# Shaping a nanobody against a PBP family phospholipid-binding protein

Target, a PBP family phospholipid-binding protein from Streptosporangiales, or possibly one domain of it: MKKTSGRAAVLQVALTSLAGASLISGCGVVGSGSGSGELAEFTVSSPAFSDMKDIPDRYGCAALGGQGKILPLHWSGVPEAKAFAVVVDDPDARGGTYIHWVLANLDGTTADLVEGVVPDRGEQGRNSAGSASYLAPCPPKGERHRIRFTVYALSSPIPEDEVSGLKDSLPAIAERTVGRGRITGYVGPQSES

Starting binder, a 119-residue nanobody: EVQLVESGGGLVQPGGSLTLSCAASGFTISTNDVAWYRQAPGKKRELVAGISSGGSTGYMDSVKGRFTISRDNAKNSVYLQMNSLRAEDTAVYYCATDVWVGRLEFDVWGQGTLVTVSS

Structure prediction before any mutation:
Amino acid sequence: MKKTSGRAAVLQVALTSLAGASLISGCGVVGSGSGSGELAEFTVSSPAFSDMKDIPDRYGCAALGGQGKILPLHWSGVPEAKAFAVVVDDPDARGGTYIHWVLANLDGTTADLVEGVVPDRGEQGRNSAGSASYLAPCPPKGERHRIRFTVYALSSPIPEDEVSGLKDSLPAIAERTVGRGRITGYVGPQSES
Amino acid sequence: EVQLVESGGGLVQPGGSLTLSCAASGFTISTNDVAWYRQAPGKKRELVAGISSGGSTGYMDSVKGRFTISRDNAKNSVYLQMNSLRAEDTAVYYCATDVWVGRLEFDVWGQGTLVTVSS
């Protein structure tokens, strides 16, 4: 609810060199730009897990004993949108944020994803492995990572030629985003120790 | 400019407590998910705790029951209360968040604060 109170002034970000060791780890949608206080926030939930809690093992990769199913999502409280995009990422991956899935151009009436199903009406872009597909969460053994499921409400669909590669798709999503929602879960050891 | 600054680290005896602070400037922390990480010498960085904008929290197994993450939106800050500290908790602790600036989203990290647990 707090994210929907969006009159906060967001100052233009200028990344300046600091004498101290500031760590800026830029993955996902990265760049410099003007601040915006009007981004709508909406609710994303899942019948499979609660926000900031464990994702059931069956949704992880085979190496972690899972089946790799796409997690079900539901979103509500959305602003007016012409399309939606879903990005699944791992901000805790070695070397920076790892993109597991880019699904774009879901129509503006879409409010959920069904477990294990790639929607026919969406367009898949390349993930960080270079495939236009869903990669199940797969932290290295012994590591516990956040997996973020972010839904972007878009002012217009992304042009087809911009969906394919991460270099184009993530900025194209950012450019058109009028609202977002996120649910985050954990994958990795907690019950196996 | 957009910054996170950690503070509150120091030397503490085993069994002791510390409170780490993560103060945000240049943006409002209340709409962001925030995580604490730590990195011990010669080890990989690991996720310690996270708090969503809605107040949901999650922890790594070895710190559950000992560490508590919280947010104070009036002070534009997130805290990590660390109790019952052990030698293996010795590390540099970092806070990090993703920020939405204009139409762009990116990760922001602090510089780190050292926690040493030693007798």
């Amino acid at each position: 609810m707090k994210k929907t109170s969006g009159r906060a002034a967001v100052l233009q970000v200028a990344l300046t060199s600091l004498a101290g060791a500031s760590l800026i780890s830029g993955c996902g949608v990265v760049g410099s730009g003007s601040g915006s206080g009007e981004l709508a926030e909406f609710t994303v939930s899942s019948p499979a897990f609660s926000d900031m809690k464990d994702i059931p093992d069956r949704y992880g990769c085979a190496a972690l004993g899972g089946q790799g199913k796409i997690l079900p999502l539901h979103w509500s409280g959305v602003p007016e949108a012409k399309a939606f995009a879903v990005v699944v990422d791992d901000p805790d991956a070695r070397g920076g944020t790892y993109i597991h899935w880019v699904l774009a151009n879901l129509d503006g009436t879409t409010a959920d994803l069904v477990e294990g199903v790639v929607p026919d009406r969406g367009e898949q872009g390349r993930n960080s492995a270079g495939s236009a597909s869903y990669l199940a969460p797969c932290p290295p053994k012994g590591e516990r990572h956040r997996i973020r499921f972010t839904v972007y409400a878009l002012s217009s669909p992304i042009p087809e030629d911009e969906v394919s590669g991460l270099k184009d798709s993530l900025p194209a999503i950012a450019e058109r985003t009028v609202g977002r929602g996120r649910i985050t879960g954990y994958v990795g050891p907690q019950s196996e120790s | 400019e957009v910054q996170l600054v950690e503070s509150g680290g120091g030397l503490v005896q085993p069994g002791g407590s510390l409170t780490l602070s993560c103060a945000a400037s240049g943006f409002t922390i209340s709409t962001n998910d925030v995580a604490w990480y730590r990195q011990a010498p010669g080890k990989k960085r690991e996720l310690v705790a996270g708090i969503s904008s809605g107040g949901s929290t999650g922890y790594m197994d070895s710190v559950k029951g000992r560490f508590t993450i919280s947010r104070d939106n009036a002070k534009n800050s997130v805290y990590l209360q660390m109790n019952s500290l052990r030698a293996e908790d010795t590390a540099v602790y970092y806070c990090a968040t993703d920020v939405w600036v204009g139409r762009l989203e990116f990760d922001v990290w602090g510089q780190g604060t050292l926690v040493t647990v030693s007798s």

The site lay across the target's strands, which displayed the arginines R146, R148, R180 and R182 along with L39, Y152 and Y186. Target loops contributed D51 to K53, D92, G96 and T97, while L170 and A174 were helical. Numbering is sequential along each chain and follows no antibody scheme.

All structures and effects came from predicting the complex and scoring its interface, not from measurement. Each step made one or more substitutions in the incumbent, the best binder so far, and was judged against it.

## CDR2 and CDR1 against the strands

Step 1 placed G50F in CDR2, and the modelled interaction got weaker. The glycine had only grazed target M52 and Y186, and the phenylalanine variant could not be positioned reliably. A ring may have needed more room than this spot offered. The starting design remained the incumbent.

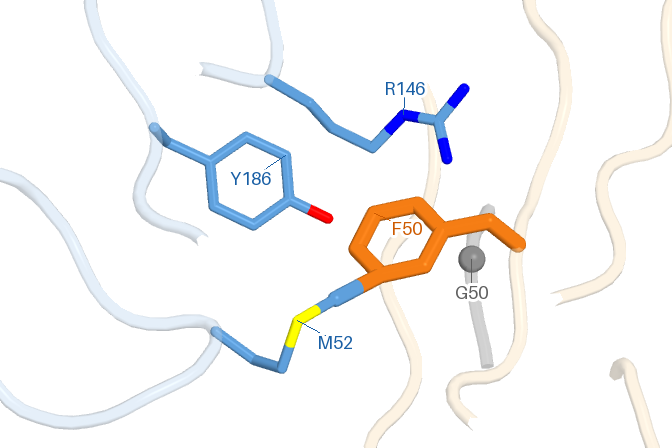
G50F is shown with the old residue in gray, the new side chain in orange, and target M52, R146 and Y186 in blue. Each close-up shows one of several predicted models, with close polar atoms joined by dashes; only those that persist from model to model count as bonds in the text.

In step 2, N32D in CDR1 strengthened the modelled interaction. The asparagine had no consistent partner, whereas the aspartate just reached target R180. The pose shifted, and binder W100 lost its packing against target Y152. A negative charge plausibly suited this arginine-rich surface better than a neutral amide of similar size. N32D was carried forward.

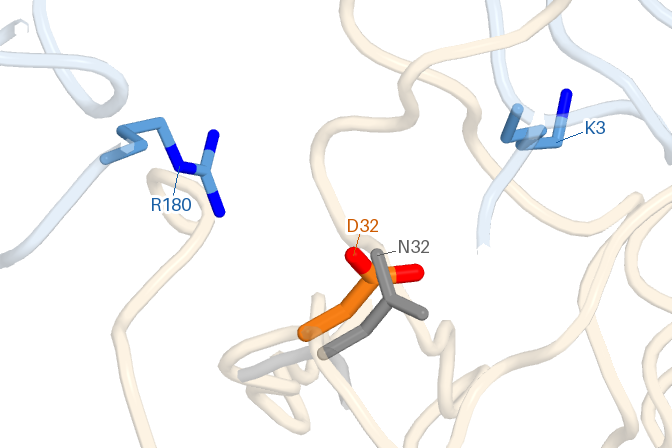
N32D is shown with target K3 and R180.

## CDR3, the arginine patch and its borders

Step 3 combined S52T in CDR2 with D98F and F106P in CDR3, and the modelled interaction became far weaker. Binder S52 had hydrogen-bonded to target D51 and rested on M52, while binder F106 lay against target I24. Binder D98 had formed salt bridges with target R148, R180 and R182. The variant had no dependable placement. Losing the carboxylate was a likely cause, although the three effects could not be separated.

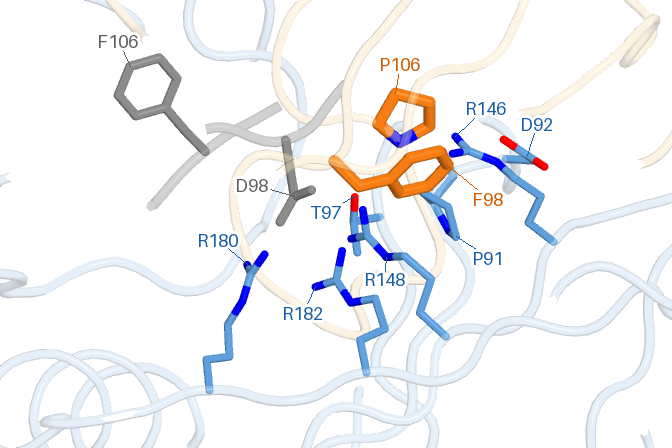
D98F and F106P are laid onto the earlier pose, with target T97, R148, R180 and R182.

T28N in CDR1, with E105S and D107V in CDR3, greatly weakened the modelled interaction in step 4. Binder T28 had made no regular contact, but E105 had hydrogen-bonded to target Y152 and paired with R180 and R182. Binder D107 had a hydrogen bond to target T97 and a salt bridge to R148. The new complex was uncertain, perhaps because two acids had been withdrawn from a basic surface at once.

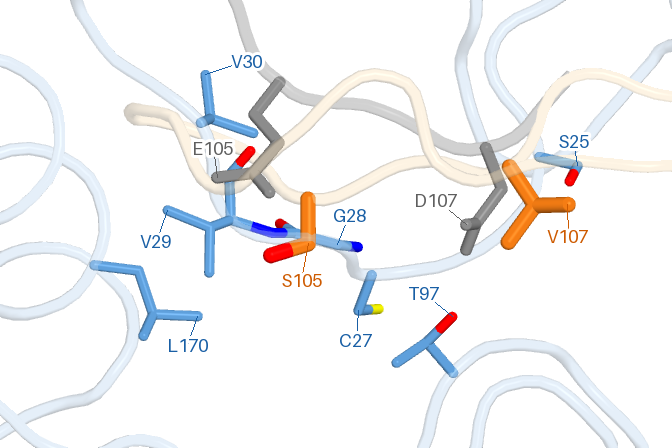
E105S and D107V are overlaid on the earlier pose, with target V29, T97 and L170.

Step 5 changed all three CDRs through D33S, S56F and W100Y, leaving the modelled interaction much weaker. Binder D33 had hydrogen-bonded to target T184, and binder S56 had touched target D51 and M52. Binder W100 had nestled against target L39, A174 and T177, a largely nonpolar patch that tyrosine might cover less well. No trustworthy pose emerged to show which change mattered.

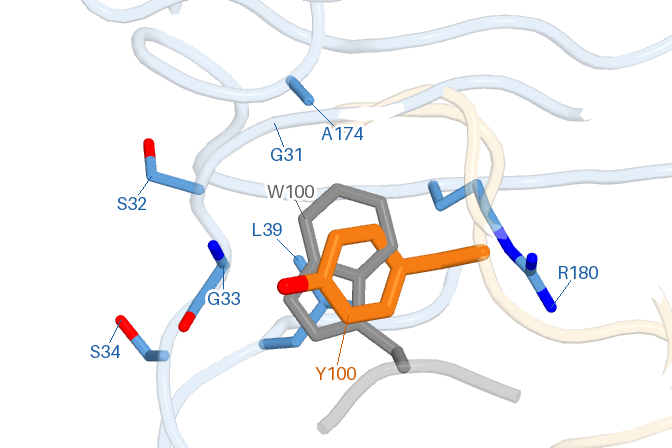
W100Y is laid onto the earlier pose, with target L39, A174 and R180.

With E105V alone, step 6 gave a weaker modelled interaction. Valine could reproduce neither the glutamate's hydrogen bond to target Y152 nor its salt bridges to R180 and R182, and the binder's position became uncertain. This suggested that a long acidic side chain was useful in that incumbent's pose.

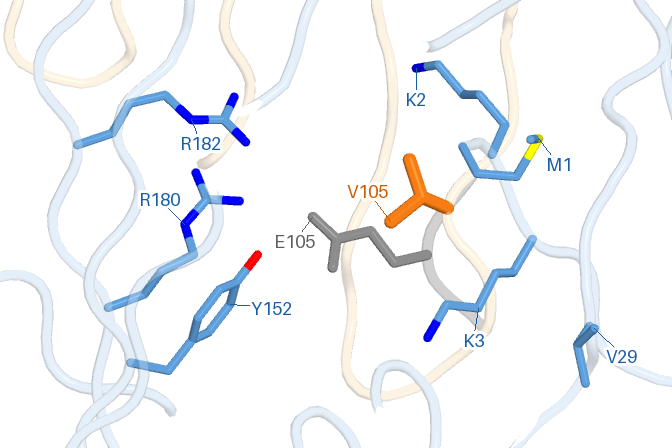
E105V is shown with target Y152, R180 and R182.

Step 7 introduced S52N, T57I and D107P, and the modelled interaction weakened. In CDR2, S52 had engaged target D51 and M52, and T57 had made a backbone hydrogen bond to target K53. Proline restricts the backbone and lacks the carboxylate that binder D107 had offered to target T97 and R148. Either property could have hurt, but the variant was not placed reliably and no substitution was isolated.

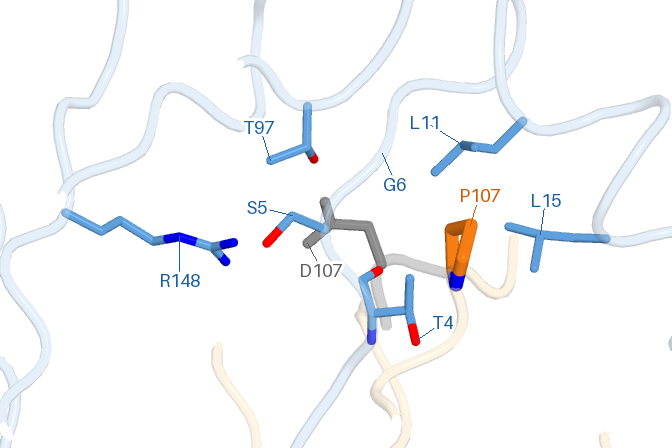
D107P is shown with target T97 and R148.

## CDR2 and CDR3 at the edges of the site

In step 8, S53G in CDR2 joined G102D and F106Y in CDR3, and the modelled interaction grew stronger. As the pose shifted, binder position 53 gave up a faint contact with target E41, while the previously free position 102 brushed target S34. Binder F106 had leaned on target I24, whereas the tyrosine only skimmed target V10. These marginal contacts did not explain the gain. All three substitutions entered the incumbent beside N32D.

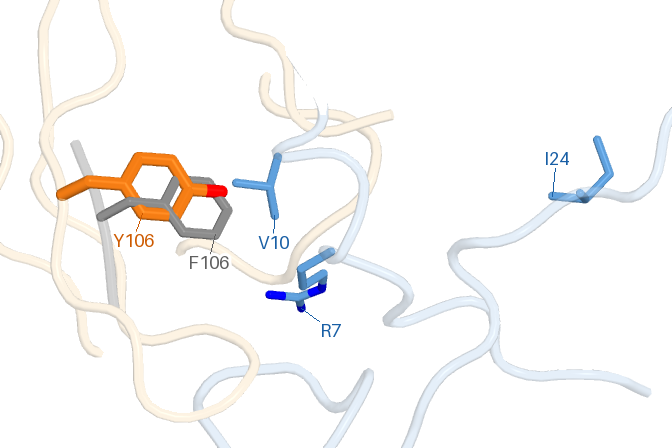
F106Y is shown with target R7, V10 and I24.

Step 9 made T57G, V101T and D102G, the latter restoring the original glycine, and the modelled interaction became far stronger. Binder position 57 traded its backbone hydrogen bond to target K53 for light contact with M52 and K53. In CDR3, position 101 stayed without a regular partner, and position 102 went from grazing target S34 to grazing A174.

The pose moved as well. Binder G58 gained a backbone hydrogen bond to target Y186, and framework residues L47 and M60 settled against target D92 and R144, respectively. Binder A35, K44 and E46 lost their respective contacts with target R146, E143 and S191. A flexible glycine at 57 may have let CDR2 sit differently, though the gain belonged to the whole set. This variant became the incumbent.

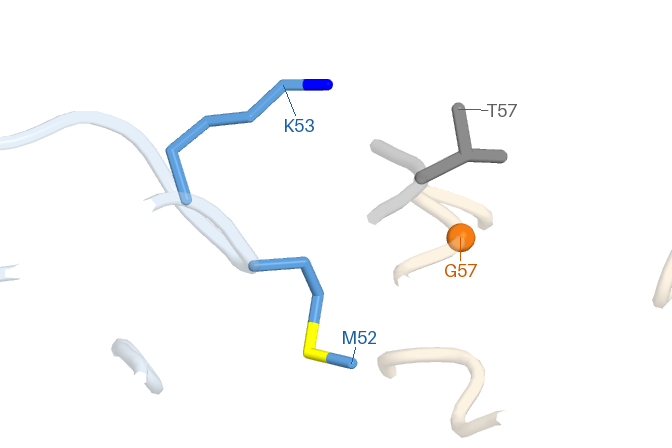
T57G is shown with target M52 and K53.

The CDR3 substitutions T101K, L104D and D107S made the modelled interaction far weaker in step 10. Binder T101 had been free, and L104 had lightly touched target Y152 and A174. Binder D107 had fitted against target G96 and T97, hydrogen-bonding to both the backbone and side chain of T97. The variant adopted a different pose in which none of the new residues held a contact. Serine may have been too short to replace that aspartate.

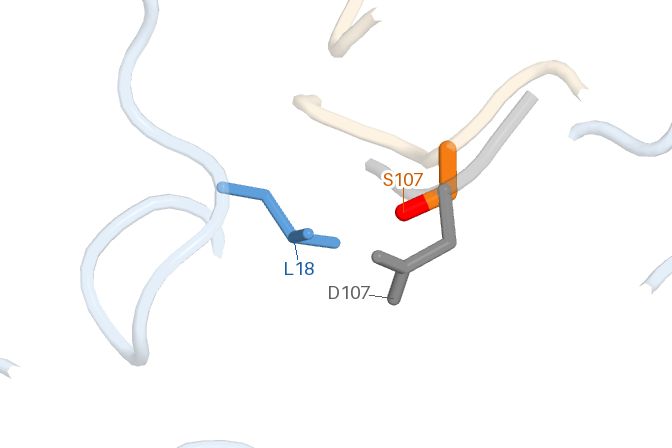
D107S is shown with target L18, the old binder laid onto the new pose.

## The nonpolar patch and the target's M52 loop

Step 11 brought together S56K, W100S and T101N, and the modelled interaction weakened sharply. Binder S56 had rested on target M52, binder W100 had covered target L39, A174 and T177, and binder T101 had lacked a partner. The prediction gave no clear arrangement for the variant. Exchanging a broad indole for a small hydroxyl probably removed useful packing, although the other changes may have contributed.

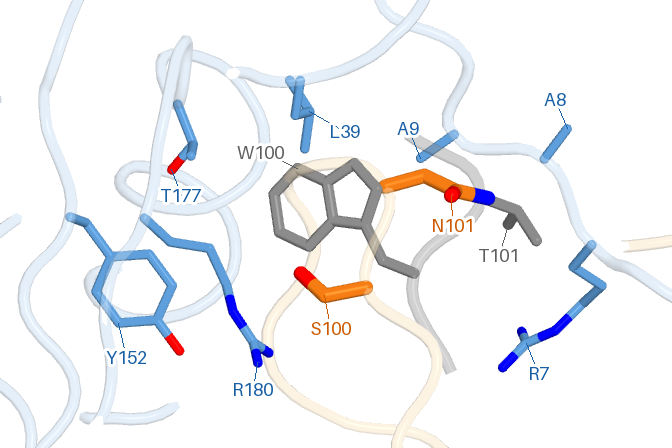
W100S and T101N are shown with target L39, Y152, T177 and R180.

S56A, tried alone in step 12, left the modelled interaction essentially unchanged. Alanine lay against target M52 as serine had, and a shift in pose brought binder T28 against target E38. The hydroxyl at this CDR2 position therefore seemed dispensable. The incumbent kept its serine.

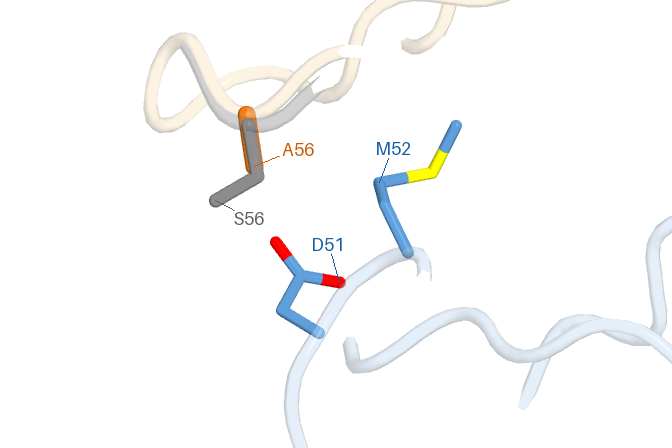
S56A is shown with target D51 and M52.

In step 13, F27T in CDR1 accompanied W100S and L104N, producing a much weaker modelled interaction. Binder F27 had no lasting target contact, and L104 only bordered target Y152 and A174. Binder W100, against target L39, A174 and T177, was again the obvious suspect. However, the variant's placement was unreliable, and F27T could also have disturbed the shape of CDR1.

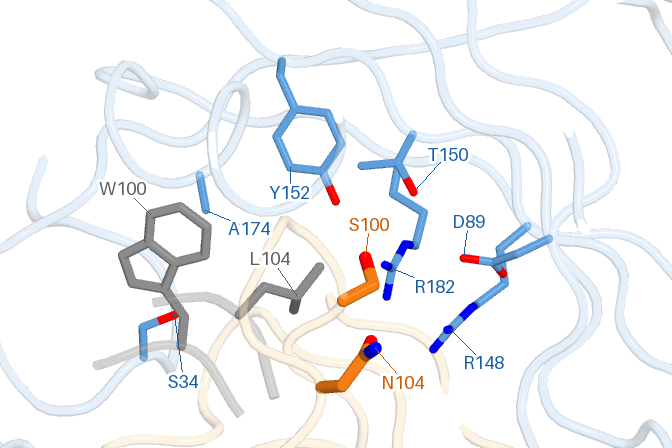
W100S and L104N are laid onto the earlier pose, with target R148, Y152, A174 and R182.

Step 14 tried W100F, L104V and D107M, and the modelled interaction got far weaker. The phenylalanine still met target L39, A174 and T177, and the valine still brushed A174, but the methionine kept none of the aspartate's contacts with target G96 and T97. In the shifted pose, binder M60 left target R144 and Y186, and binder Y106 left target T97. Binder L47 gained packing against target R146 and Y186, and binder G50 a backbone hydrogen bond to Y186. The pattern pointed toward position 107 without isolating it.

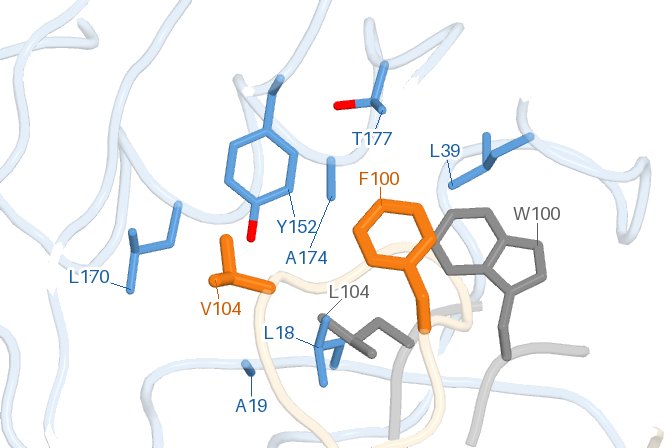
W100F and L104V are shown with target L39, Y152, A174 and T177, the old binder laid onto the new pose.

The single CDR3 substitution T101A greatly weakened the modelled interaction in step 15. The threonine had held no consistent target contact, yet the alanine variant could not be placed with confidence, so contacts did not explain the result. Threonine and the original valine both branch at the beta carbon, which might have helped shape the loop beside binder W100.

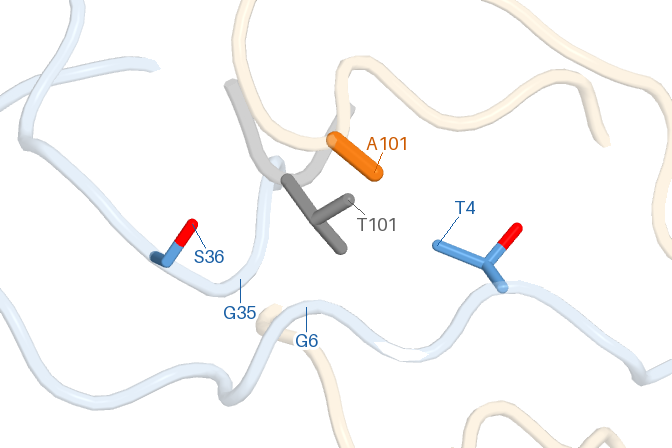
T101A is overlaid on the earlier pose, with target T4, G6, G35 and S36.

## Around target Y186 and the G96–T97 loop

Step 16 put G26D in CDR1, G58Y in CDR2 and D98L in CDR3, and the modelled interaction came out far weaker. Binder G26 had no regular partner, G58 had made the backbone hydrogen bond to target Y186, and binder D98 had paired with target R148 and R182. No reliable pose remained. Tyrosine may have obstructed a close backbone approach, while leucine could not balance the arginines' charge.

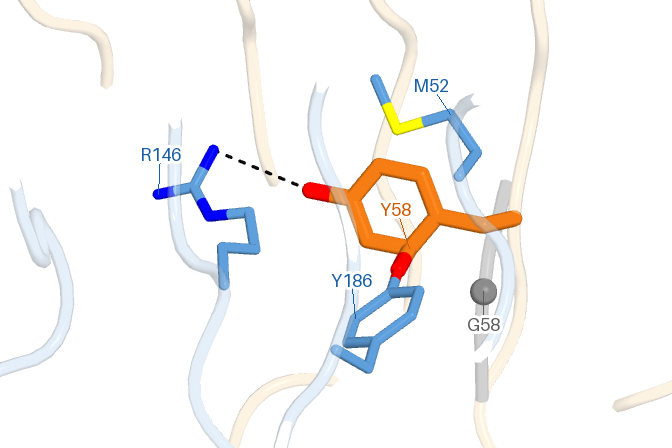
G58Y is shown with target M52, R146 and Y186.

After G102Q, D107N and V108T in step 17, the modelled interaction was much weaker. Binder position 102 lost its slight contact with target A174, and binder position 108 remained free. Despite resembling aspartate in shape, the asparagine did not hold target G96 and T97, hinting that the carboxylate itself mattered. The pose shifted, parting binder M60 from target R144 and Y186 and binder Y106 from target T97. Binder L47 and L104 met target R146 and L170, respectively, while binder K64 approached the similarly charged target R144.

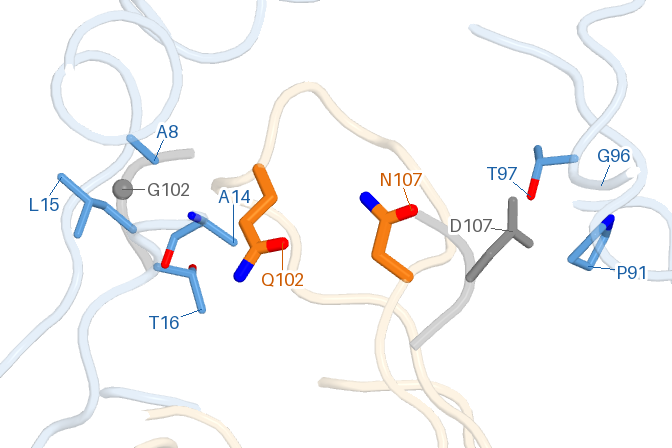
D107N and G102Q are shown with target P91, G96 and T97.

Step 18 made only D107Y, and the modelled interaction became far weaker. The tyrosine hydrogen-bonded to target R146 in place of the aspartate's contacts with G96 and T97. As the pose moved, binder L47 also reached target R146, and binder Y106 lost target T97. Here the cost could be assigned to one position. A short carboxylate able to accept hydrogen bonds from both backbone and hydroxyl apparently fitted this target loop especially well.

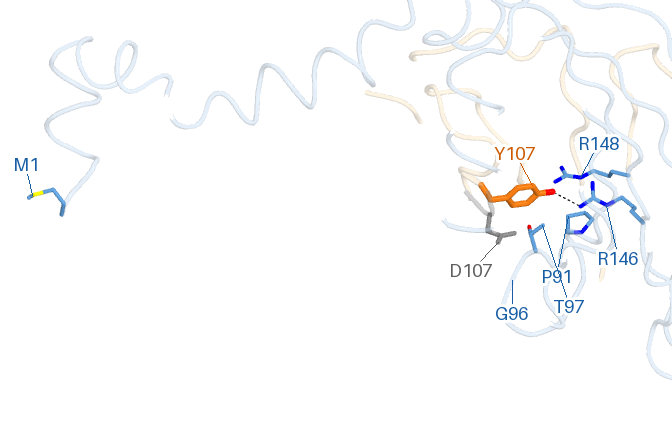
D107Y is shown with target G96, T97, R146 and R148.

## The whole interface

The best design was the incumbent from step 9, carrying N32D, S53G, T57G, V101T and F106Y. Its modelled interaction was far stronger than that of the start, and its interface was predicted with confidence.

Final sequence: EVQLVESGGGLVQPGGSLTLSCAASGFTISTDDVAWYRQAPGKKRELVAGISGGGSGGYMDSVKGRFTISRDNAKNSVYLQMNSLRAEDTAVYYCATDVWTGRLEYDVWGQGTLVTVSS

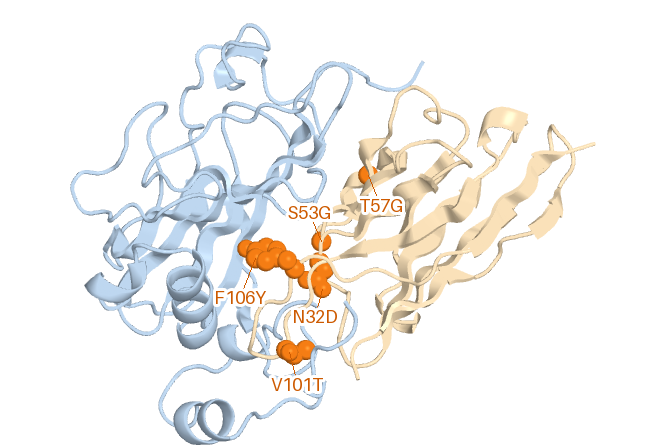
The final complex is shown with the target in pale blue, the binder in pale orange and the side chains that differ from the start as orange spheres.

The predictions favored acids facing the target's arginines: binder D32 paired with target R180, binder D98 with target R148 and R182, and binder D33 lay against target R148 while hydrogen-bonding to T184. Aspartate at binder 107 was the best-supported preference, since every variant that replaced it lost ground. Glutamate was preferred to valine at binder 105 in an earlier pose, although it was not among the final contacts.

Aromatic residues supplied packing around these charges. Binder W100 covered target L39, A174 and T177, binder Y106 met target T97, I99 and L170, and framework Y37 touched target D92 and hydrogen-bonded to it and to R146. In CDR2, the favored design had small residues: S52 against target D51 and M52, and glycines at binder 50, 53, 57 and 58, with serine or alanine serving about equally at 56.

The predictions argued against replacing binder D107, putting phenylalanine at 50, or trimming T101 to alanine despite its lack of contacts. With less certainty, because those substitutions came in groups, they also disfavored shrinking W100, enlarging G58 or making position 98 hydrophobic.